The target is a MerR family transcriptional regulator from Bacillaceae, possibly just one domain of it. Its site is a mostly helical surface where hydrophobic side chains lie among charged ones. The binder is an 83-residue minibinder.

Target sequence: MHYYTKSQLAKKCNMPESTLHNRLDDFSEYFSPIEVNNQLYYKERDTYKLRVIQGMRTTKPAHSTSEIRKVLKEINKDFKKLDELEQFLNKIK

Starting binder: KKDKKLDKEEKEKFKELRENKGMLLYIEYLLDELDKFEEELKKIPIDDELKKEMLKEIKEMKKEVKKYEREVDEADEDDEDEE

Modelled complex:
């Protein structure tokens, strides 16, 4: 239910908007924003992905794109499991 | 047993990710969400066998997430969380 524009995500991640834009572009396949009236909205939980990306880019040495993609894939797998649990719980309530 | 060499690589990989502040926040979020689902599930009047299976799945996910914490905390402290 909590969805955010890029600008709002940047504030939540404490990240410059230009940096956030680049991270979303570089790793776009790991985000599934919704489009409403030609505006993209991202989930609140996408902030965790963005913070992980930023942290992996700022380590010494920085993590490669391939390593970051592997982690994002695992994060998305975990989030999918959470969604499946939530959907099931909503059905049986 | 799974590949021992892969276990060591997995531990090293997770240790590096654990030093990532974003990863720490992510782990905490996962554990909090799983705890919320567990509490909600306990309140729902459903078939006991189904409830048990769902709780088992939540428990397994919590175990996997806690594996990250345990490996970073260090090799042989003790099993306090496994009590």
């Amino acid at each position: 239910m909590h969805y955010y524009t890029k600008s709002q995500l940047a504030k939540k991640c404490n990240m410059p908007e230009s940096t956030l834009h680049n991270r979303l572009d570089d790793f776009s396949e790991y985000f599934s924003p919704i489009e409403v009236n030609n505006q993209l909205y991202y989930k609140e939980r996408d902030t965790y992905k963005l913070r992980v990306i930023q942290g992996m880019r700022t380590t010494k040495p920085a993590h490669s794109t391939s390593e970051i993609r592997k982690v994002l894939k695992e994060i998305n797998k975990d989030f999918k499991k959470l969604d499946e649990l939530e959907q099931f719980l909503n059905k049986i309530k | 047993k799974k590949d021992k060499k892969l276990d060591k690589e997995e531990k090293e990989k997770f240790k590096e990710l654990r030093e990532n502040k974003g990863m720490l926040l992510y782990i905490e979020y996962l554990l909090d969400e799983l705890d919320k689902f567990e509490e909600e599930l306990k309140k729902i009047p459903i078939d006991d066998e189904l409830k048990k299976e769902m709780l088992k799945e939540i428990k397994e996910m919590k175990k996997e997430v806690k594996k990250y914490e345990r490996e970073v905390d260090e090799a042989d402290e003790d099993d306090e969380d496994e009590e």

All structures and binding changes here are computed, and none is measured at the bench. Each mutant edits the incumbent, the best binder so far, and its edits carry forward only if it takes over.

## Position 37

Predicted affinity with isoleucine in place of Phe37, in helix 2, stands above the starting binder's. Isoleucine keeps contact with target Leu82, Leu85 and Glu86 but gives up Leu89, which binder Glu40 and Ile44 now touch. The smaller side chain may let the helix end settle closer. This mutant becomes the incumbent.

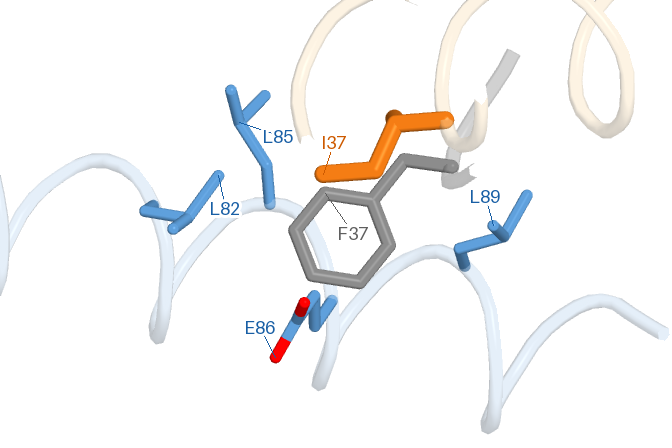
Isoleucine (orange) in place of Phe37 (gray), with target Leu82, Leu85, Glu86 and Leu89 (blue). The close-ups each come from a single predicted structure, whose polar contacts are dashed; the text goes by what most predictions agree on, which may be fewer bonds.

## Positions 17, 26 and 41

This mutant has isoleucine in place of Leu17, arginine in place of Tyr26 and asparagine in place of Leu41. Predicted affinity worsens, and the binder docks differently. Tyr26 lies against target Tyr48, Ile75 and Phe79, whereas arginine ends up at Phe88. Asn41 hydrogen-bonds to target Tyr48, and position 17 has no lasting contact either way. A charge may suit the greasy patch around position 26 poorly, though no edit is isolated.

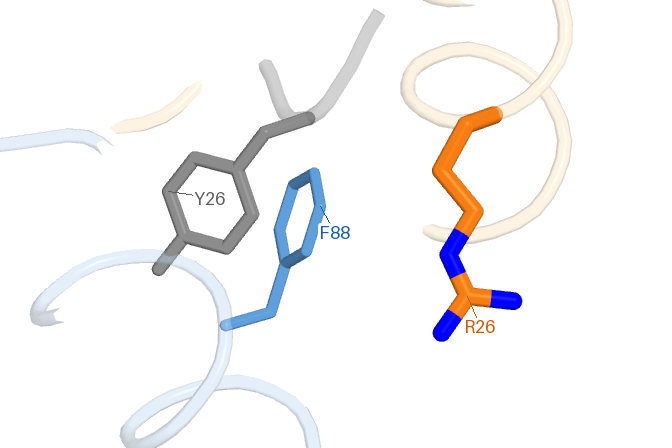
Arginine in place of Tyr26 beside target Phe88, with the old binder overlaid on the new pose.

## Positions 23 and 26

Against the incumbent, phenylalanine in place of Met23 with leucine in place of Tyr26 is predicted to bind more strongly. In helix 2, Phe23 extends methionine's contact with target Val52 to Met56 and Val71. Leu26 keeps target Ile75 and Phe79, giving up Tyr48 and a hydrogen bond to Asp78. Wider hydrophobic coverage plausibly outweighs those losses, and both edits carry forward.

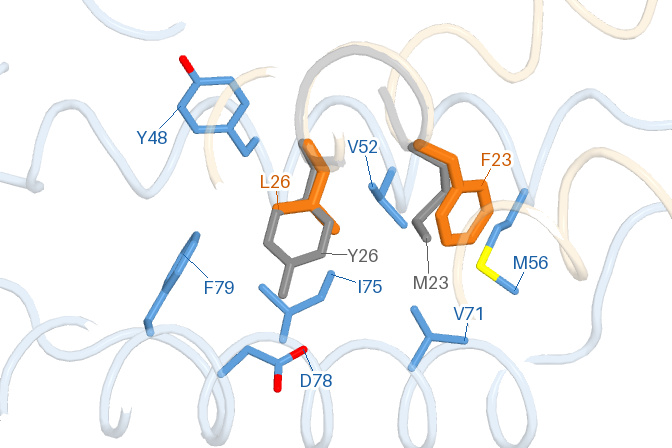
Phenylalanine in place of Met23 and leucine in place of Tyr26, with target Tyr48, Val52, Met56, Val71, Ile75, Asp78 and Phe79.

## Positions 29 and 54

Modelled affinity with isoleucine in place of Tyr29 and tryptophan in place of Met54 falls far below the incumbent's. No reliable docking emerges. Tyr29 hydrogen-bonds to target Arg45 and packs against Tyr48, Phe79 and Leu82, while Met54, in helix 3, meets Phe88. Losing the ring and hydroxyl, or crowding Phe88, could each be responsible.

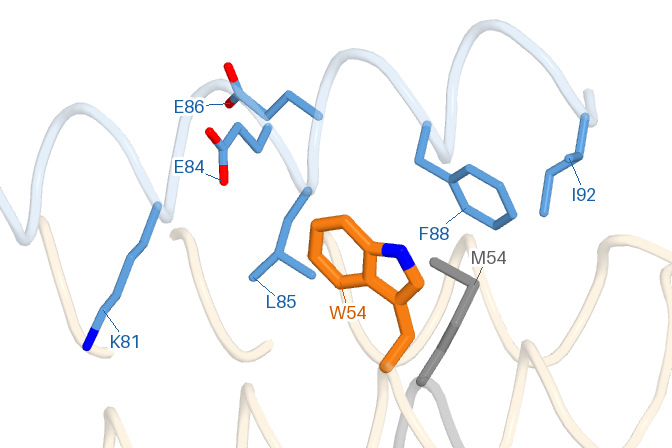
Tryptophan in place of Met54, overlaid on the earlier pose near target Leu85, Phe88 and Ile92.

## Positions 19, 25 and 33

Here the edits are methionine in place of Glu19, methionine in place of Leu25 and alanine in place of Glu33. Predicted affinity is about maintained. Met19 reaches target Thr59, Met25 preserves contact with Tyr48 and Arg51, and Ala33 still touches Leu82 while removing a negative charge near Glu86. These look like tolerated swaps, and the incumbent stays.

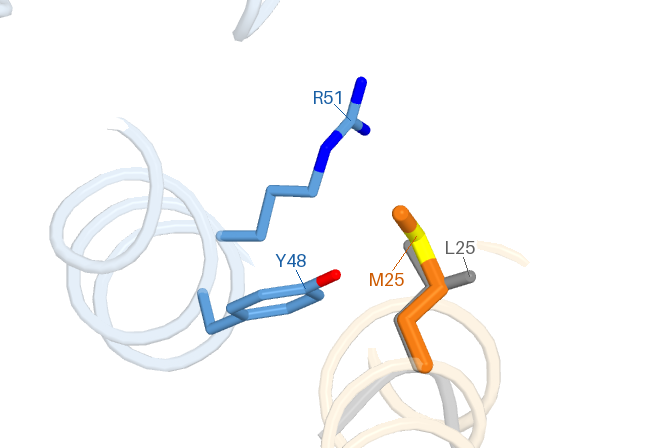
Methionine in place of Leu25, with target Tyr48 and Arg51.

## Position 34

Asparagine in place of Leu34 gives far weaker predicted binding than the incumbent. Leucine packs from helix 2 against target Leu82, while asparagine only grazes Leu82 and Leu85. A polar amide probably cannot supply leucine's close hydrophobic fit, and new contacts from helix 1 do not compensate.

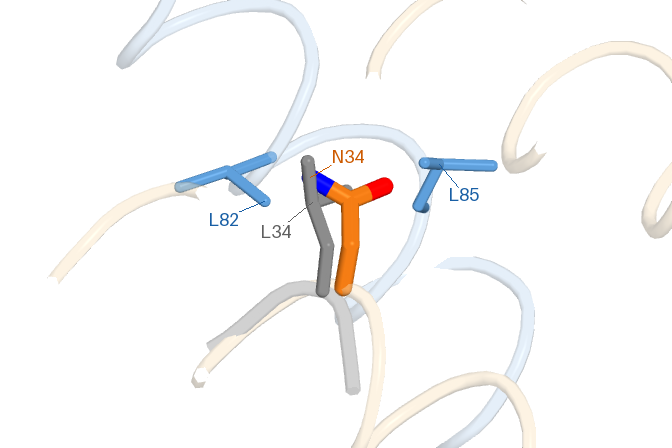
Asparagine in place of Leu34, with target Leu82 and Leu85.

## Positions 57 and 58

Expected affinity with leucine in place of Glu57 and valine in place of Ile58 stands below the incumbent's. Both original helix 3 residues skim target Leu85. Leu57 packs against it and Val58 still skims it, but binder Ile44 loses target Ile92. Shortening residue 58 might loosen the binder's own packing.

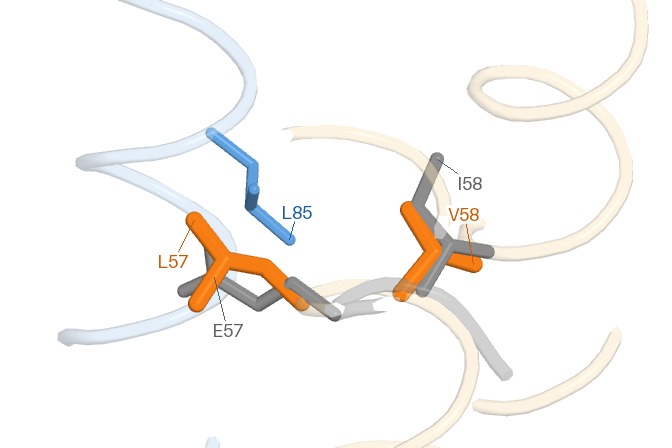
Leucine in place of Glu57 and valine in place of Ile58, with target Leu85.

## Positions 16 and 34

With tyrosine in place of Glu16 and methionine in place of Leu34, computed affinity worsens. Position 16 trades a glancing contact with target Lys60 for packing against His63. Met34 retains target Leu82, while binder Met61 moves from target Asp78 to Leu85. The contacts offer no clear cause, though leucine's shape may matter at 34.

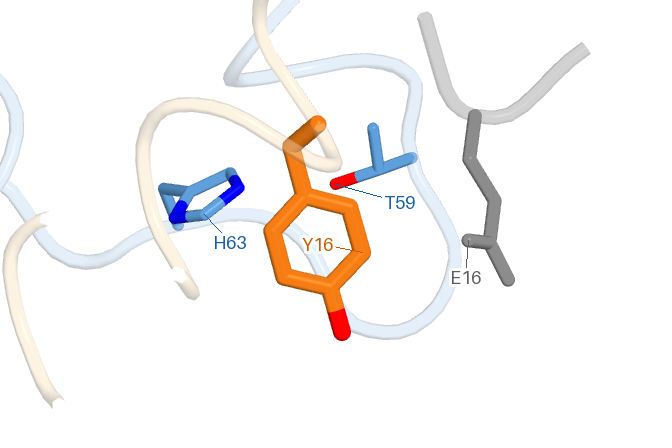
Tyrosine in place of Glu16 near target Thr59 and His63, with the old binder overlaid on the new pose.

## Positions 12, 54 and 61

Arginine in place of Glu12, leucine in place of Met54 and phenylalanine in place of Met61 together give stronger predicted binding. Arg12 has no lasting contact, and Leu54 keeps target Phe88. Phe61 retains target Asp78, Lys81 and Leu82 and adds Leu85. Its broad ring may cover that helix better, but the credit cannot be divided. All three edits join the incumbent.

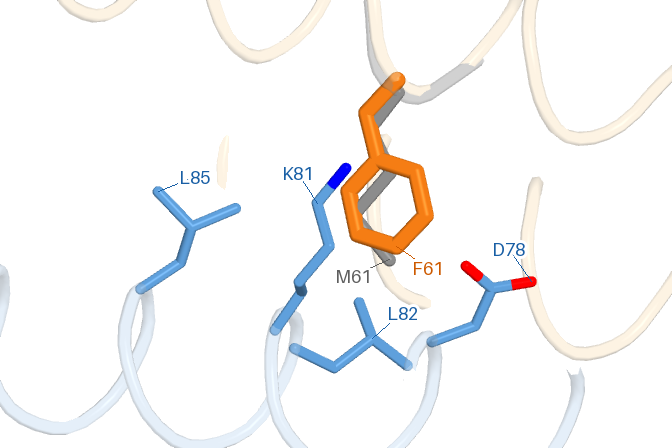
Phenylalanine in place of Met61, with target Asp78, Lys81, Leu82 and Leu85.

## Positions 33, 50 and 68

Predicted affinity with lysine in place of Glu33, aspartate in place of Leu50 and arginine in place of Tyr68 stands roughly level with the incumbent's. The pose shifts. Lys33 and Arg68 form salt bridges with target Glu86 and Asp78, respectively, and Asp50 meets Phe88 and Ile92. However, Tyr68's hydrogen bonds and packing around target Ile75 disappear, and binder Phe23 leaves its patch. Gains and losses appear to cancel, and the incumbent stays.

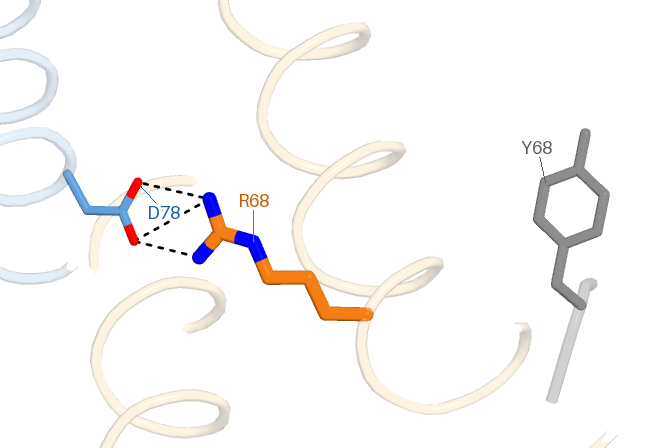
Arginine in place of Tyr68 beside target Asp78, with the old binder overlaid on the new pose.

## Positions 40 and 73

This mutant carries leucine in place of Glu40 and glutamate in place of Asp73. Modelled affinity worsens sharply. Glu40 packs against target Leu89 and pairs with Lys93, whereas leucine lands on Ile75 in a different pose. Loop position 73 has no lasting contact either way, so the salt bridge may help hold the binder in register.

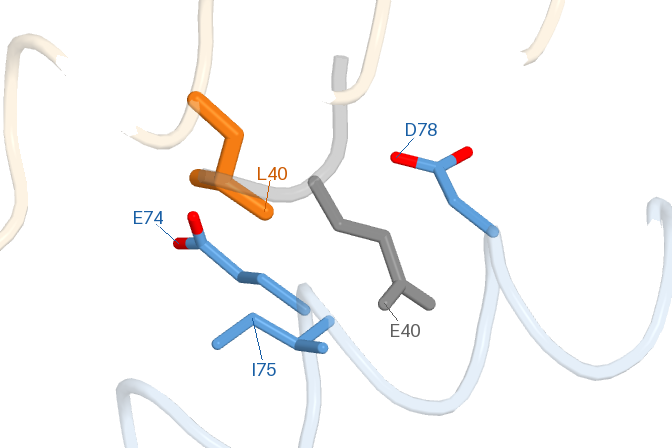
Leucine in place of Glu40 near target Glu74, Ile75 and Asp78, with the old binder overlaid on the new pose.

## Positions 46 and 77

Valine in place of Ile46 with valine in place of Glu77 is predicted to be about equivalent to the incumbent, which stays. Both positions lie in loops. Val46 still reaches target Ile92, and Val77 loses only a brush with Lys60, so little changes at the interface.

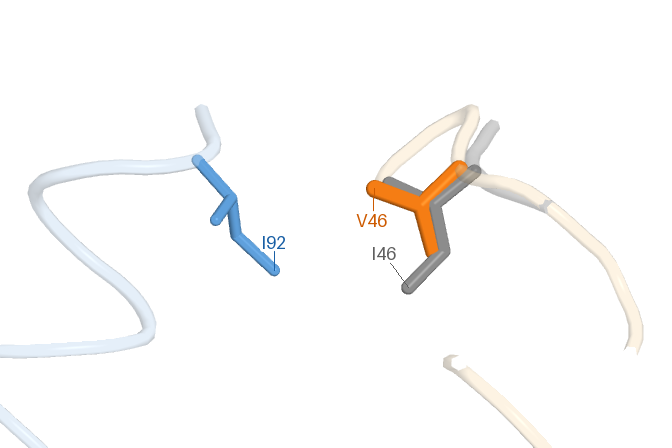
Valine in place of Ile46, with target Ile92.

## Position 50

Computed affinity with aspartate in place of Leu50, now alone, stands below the incumbent's. Neither side chain holds a target contact, yet binder Phe23 loses target Met56 and Val71, and binder Leu25 loses Arg51. The effect seems indirect, perhaps through helix 3 packing, and the accompanying edits may have offset it earlier.

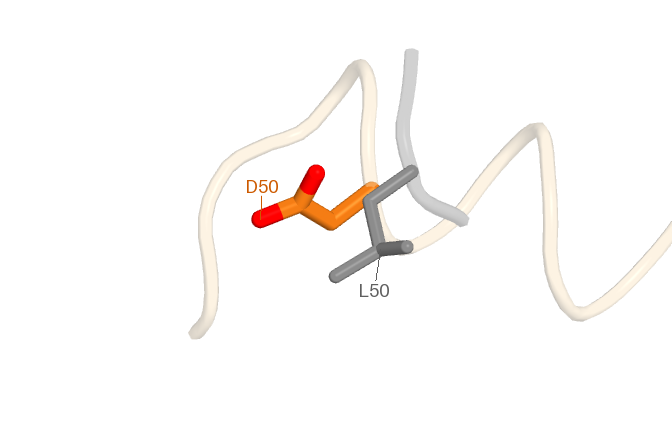
Aspartate in place of Leu50, with no target residue close enough to draw.

## Positions 10 and 29

With glutamine in place of Glu10 and arginine in place of Tyr29, predicted affinity worsens greatly. The binder docks differently, bringing Gln10 to target Lys93. Arg29 keeps none of tyrosine's contacts with target Arg45, Tyr48 and Phe79. Both mutants lacking Tyr29 fare very poorly, suggesting that its ring and hydroxyl anchor the pose, though each has a second edit.

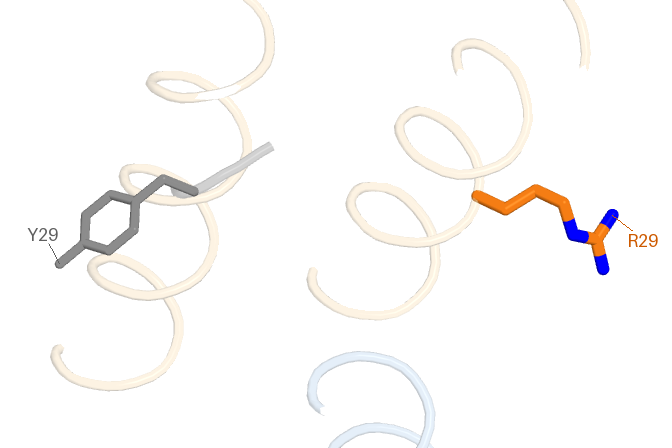
Arginine in place of Tyr29, with the old binder overlaid on the new pose and no target residue near enough to draw.

## Positions 19, 25 and 50

Leucine in place of Glu19, alanine in place of Leu25 and aspartate in place of Leu50 give weaker expected binding than the incumbent. Positions 19 and 50 stay off the target, and short Ala25 keeps target Tyr48 but loses Arg51. As the pose shifts, binder Phe23 loses target Met56 and Val71, and Tyr29 loses its hydrogen bond. Asp50 alone already lowers the prediction, so alanine need not be responsible.

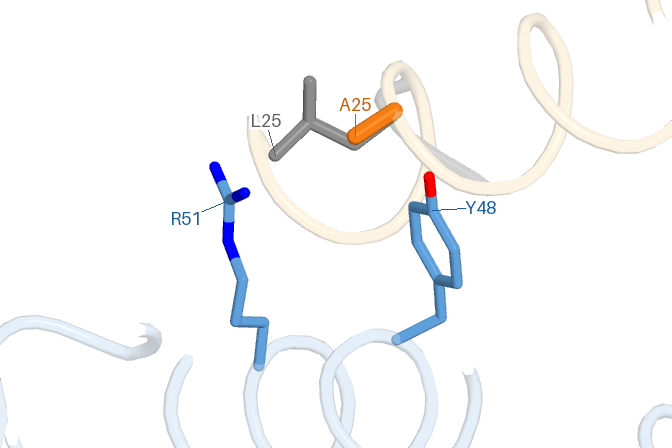
Alanine in place of Leu25, with target Tyr48 and Arg51.

## Positions 7, 16 and 44

Predicted affinity with lysine in place of Asp7, glutamine in place of Glu16 and leucine in place of Ile44 stands below the incumbent's. Lys7 stays off the target, and Gln16 grazes target His63. In its loop, Leu44 keeps target Ile92 and Lys93 but loses Leu89. Binder Phe23 again loses target Met56 and Val71, so thinner packing at both ends may explain the decline.

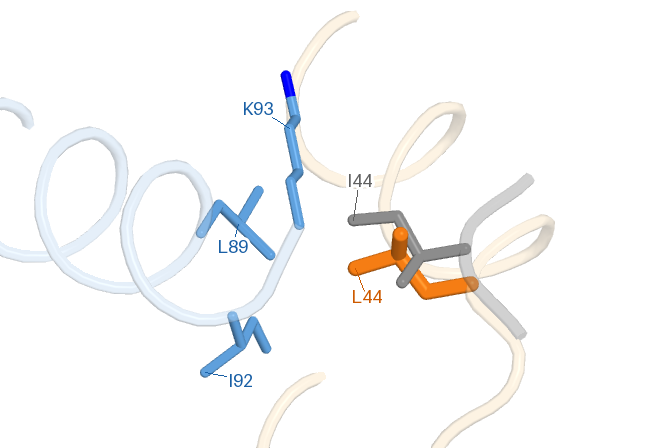
Leucine in place of Ile44, with target Leu89, Ile92 and Lys93.

## The resulting binder

The best design carries Arg12, Phe23, Leu26, Ile37, Leu54 and Phe61. It is predicted to bind far better than the start, with a confidently modelled interface.

Final binder: KKDKKLDKEEKRKFKELRENKGFLLLIEYLLDELDKIEEELKKIPIDDELKKELLKEIKEFKKEVKKYEREVDEADEDDEDEE

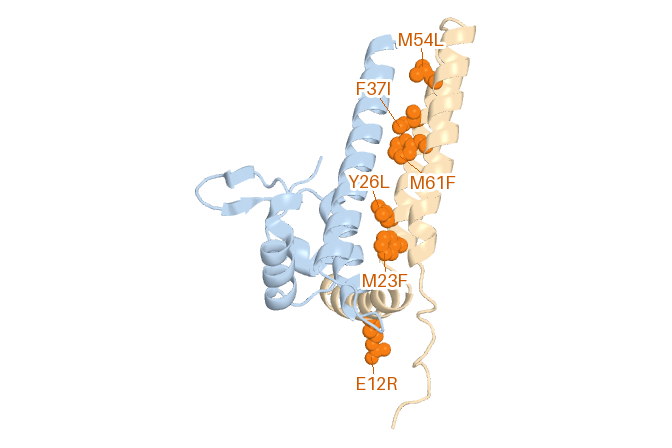
The whole complex, with the target pale blue, the binder pale orange and side chains that differ from the start as orange spheres.

The predictions favor a hydrophobic strip along binder helix 2: Phe23 on target Val52, Met56 and Val71, Leu26 on Ile75 and Phe79, and Leu34 on Leu82. Isoleucine is preferred to phenylalanine at 37, although it is not among the main final contacts. Binder Ile44 and a branched side chain at 46 cover target Ile92, while helix 3 sets Leu54 on Phe88 and Phe61 on Leu82 and Leu85.

The favored polar contacts join binder Tyr29 to target Arg45, Glu40 to Lys93, and Lys67 and Tyr68 to the stretch around Glu74 and Asp78. The predictions argue against asparagine at 34 and aspartate alone at 50. With less certainty, because those edits come in groups, they also discourage replacing Tyr29 or Glu40, or placing arginine at 26 or tryptophan at 54.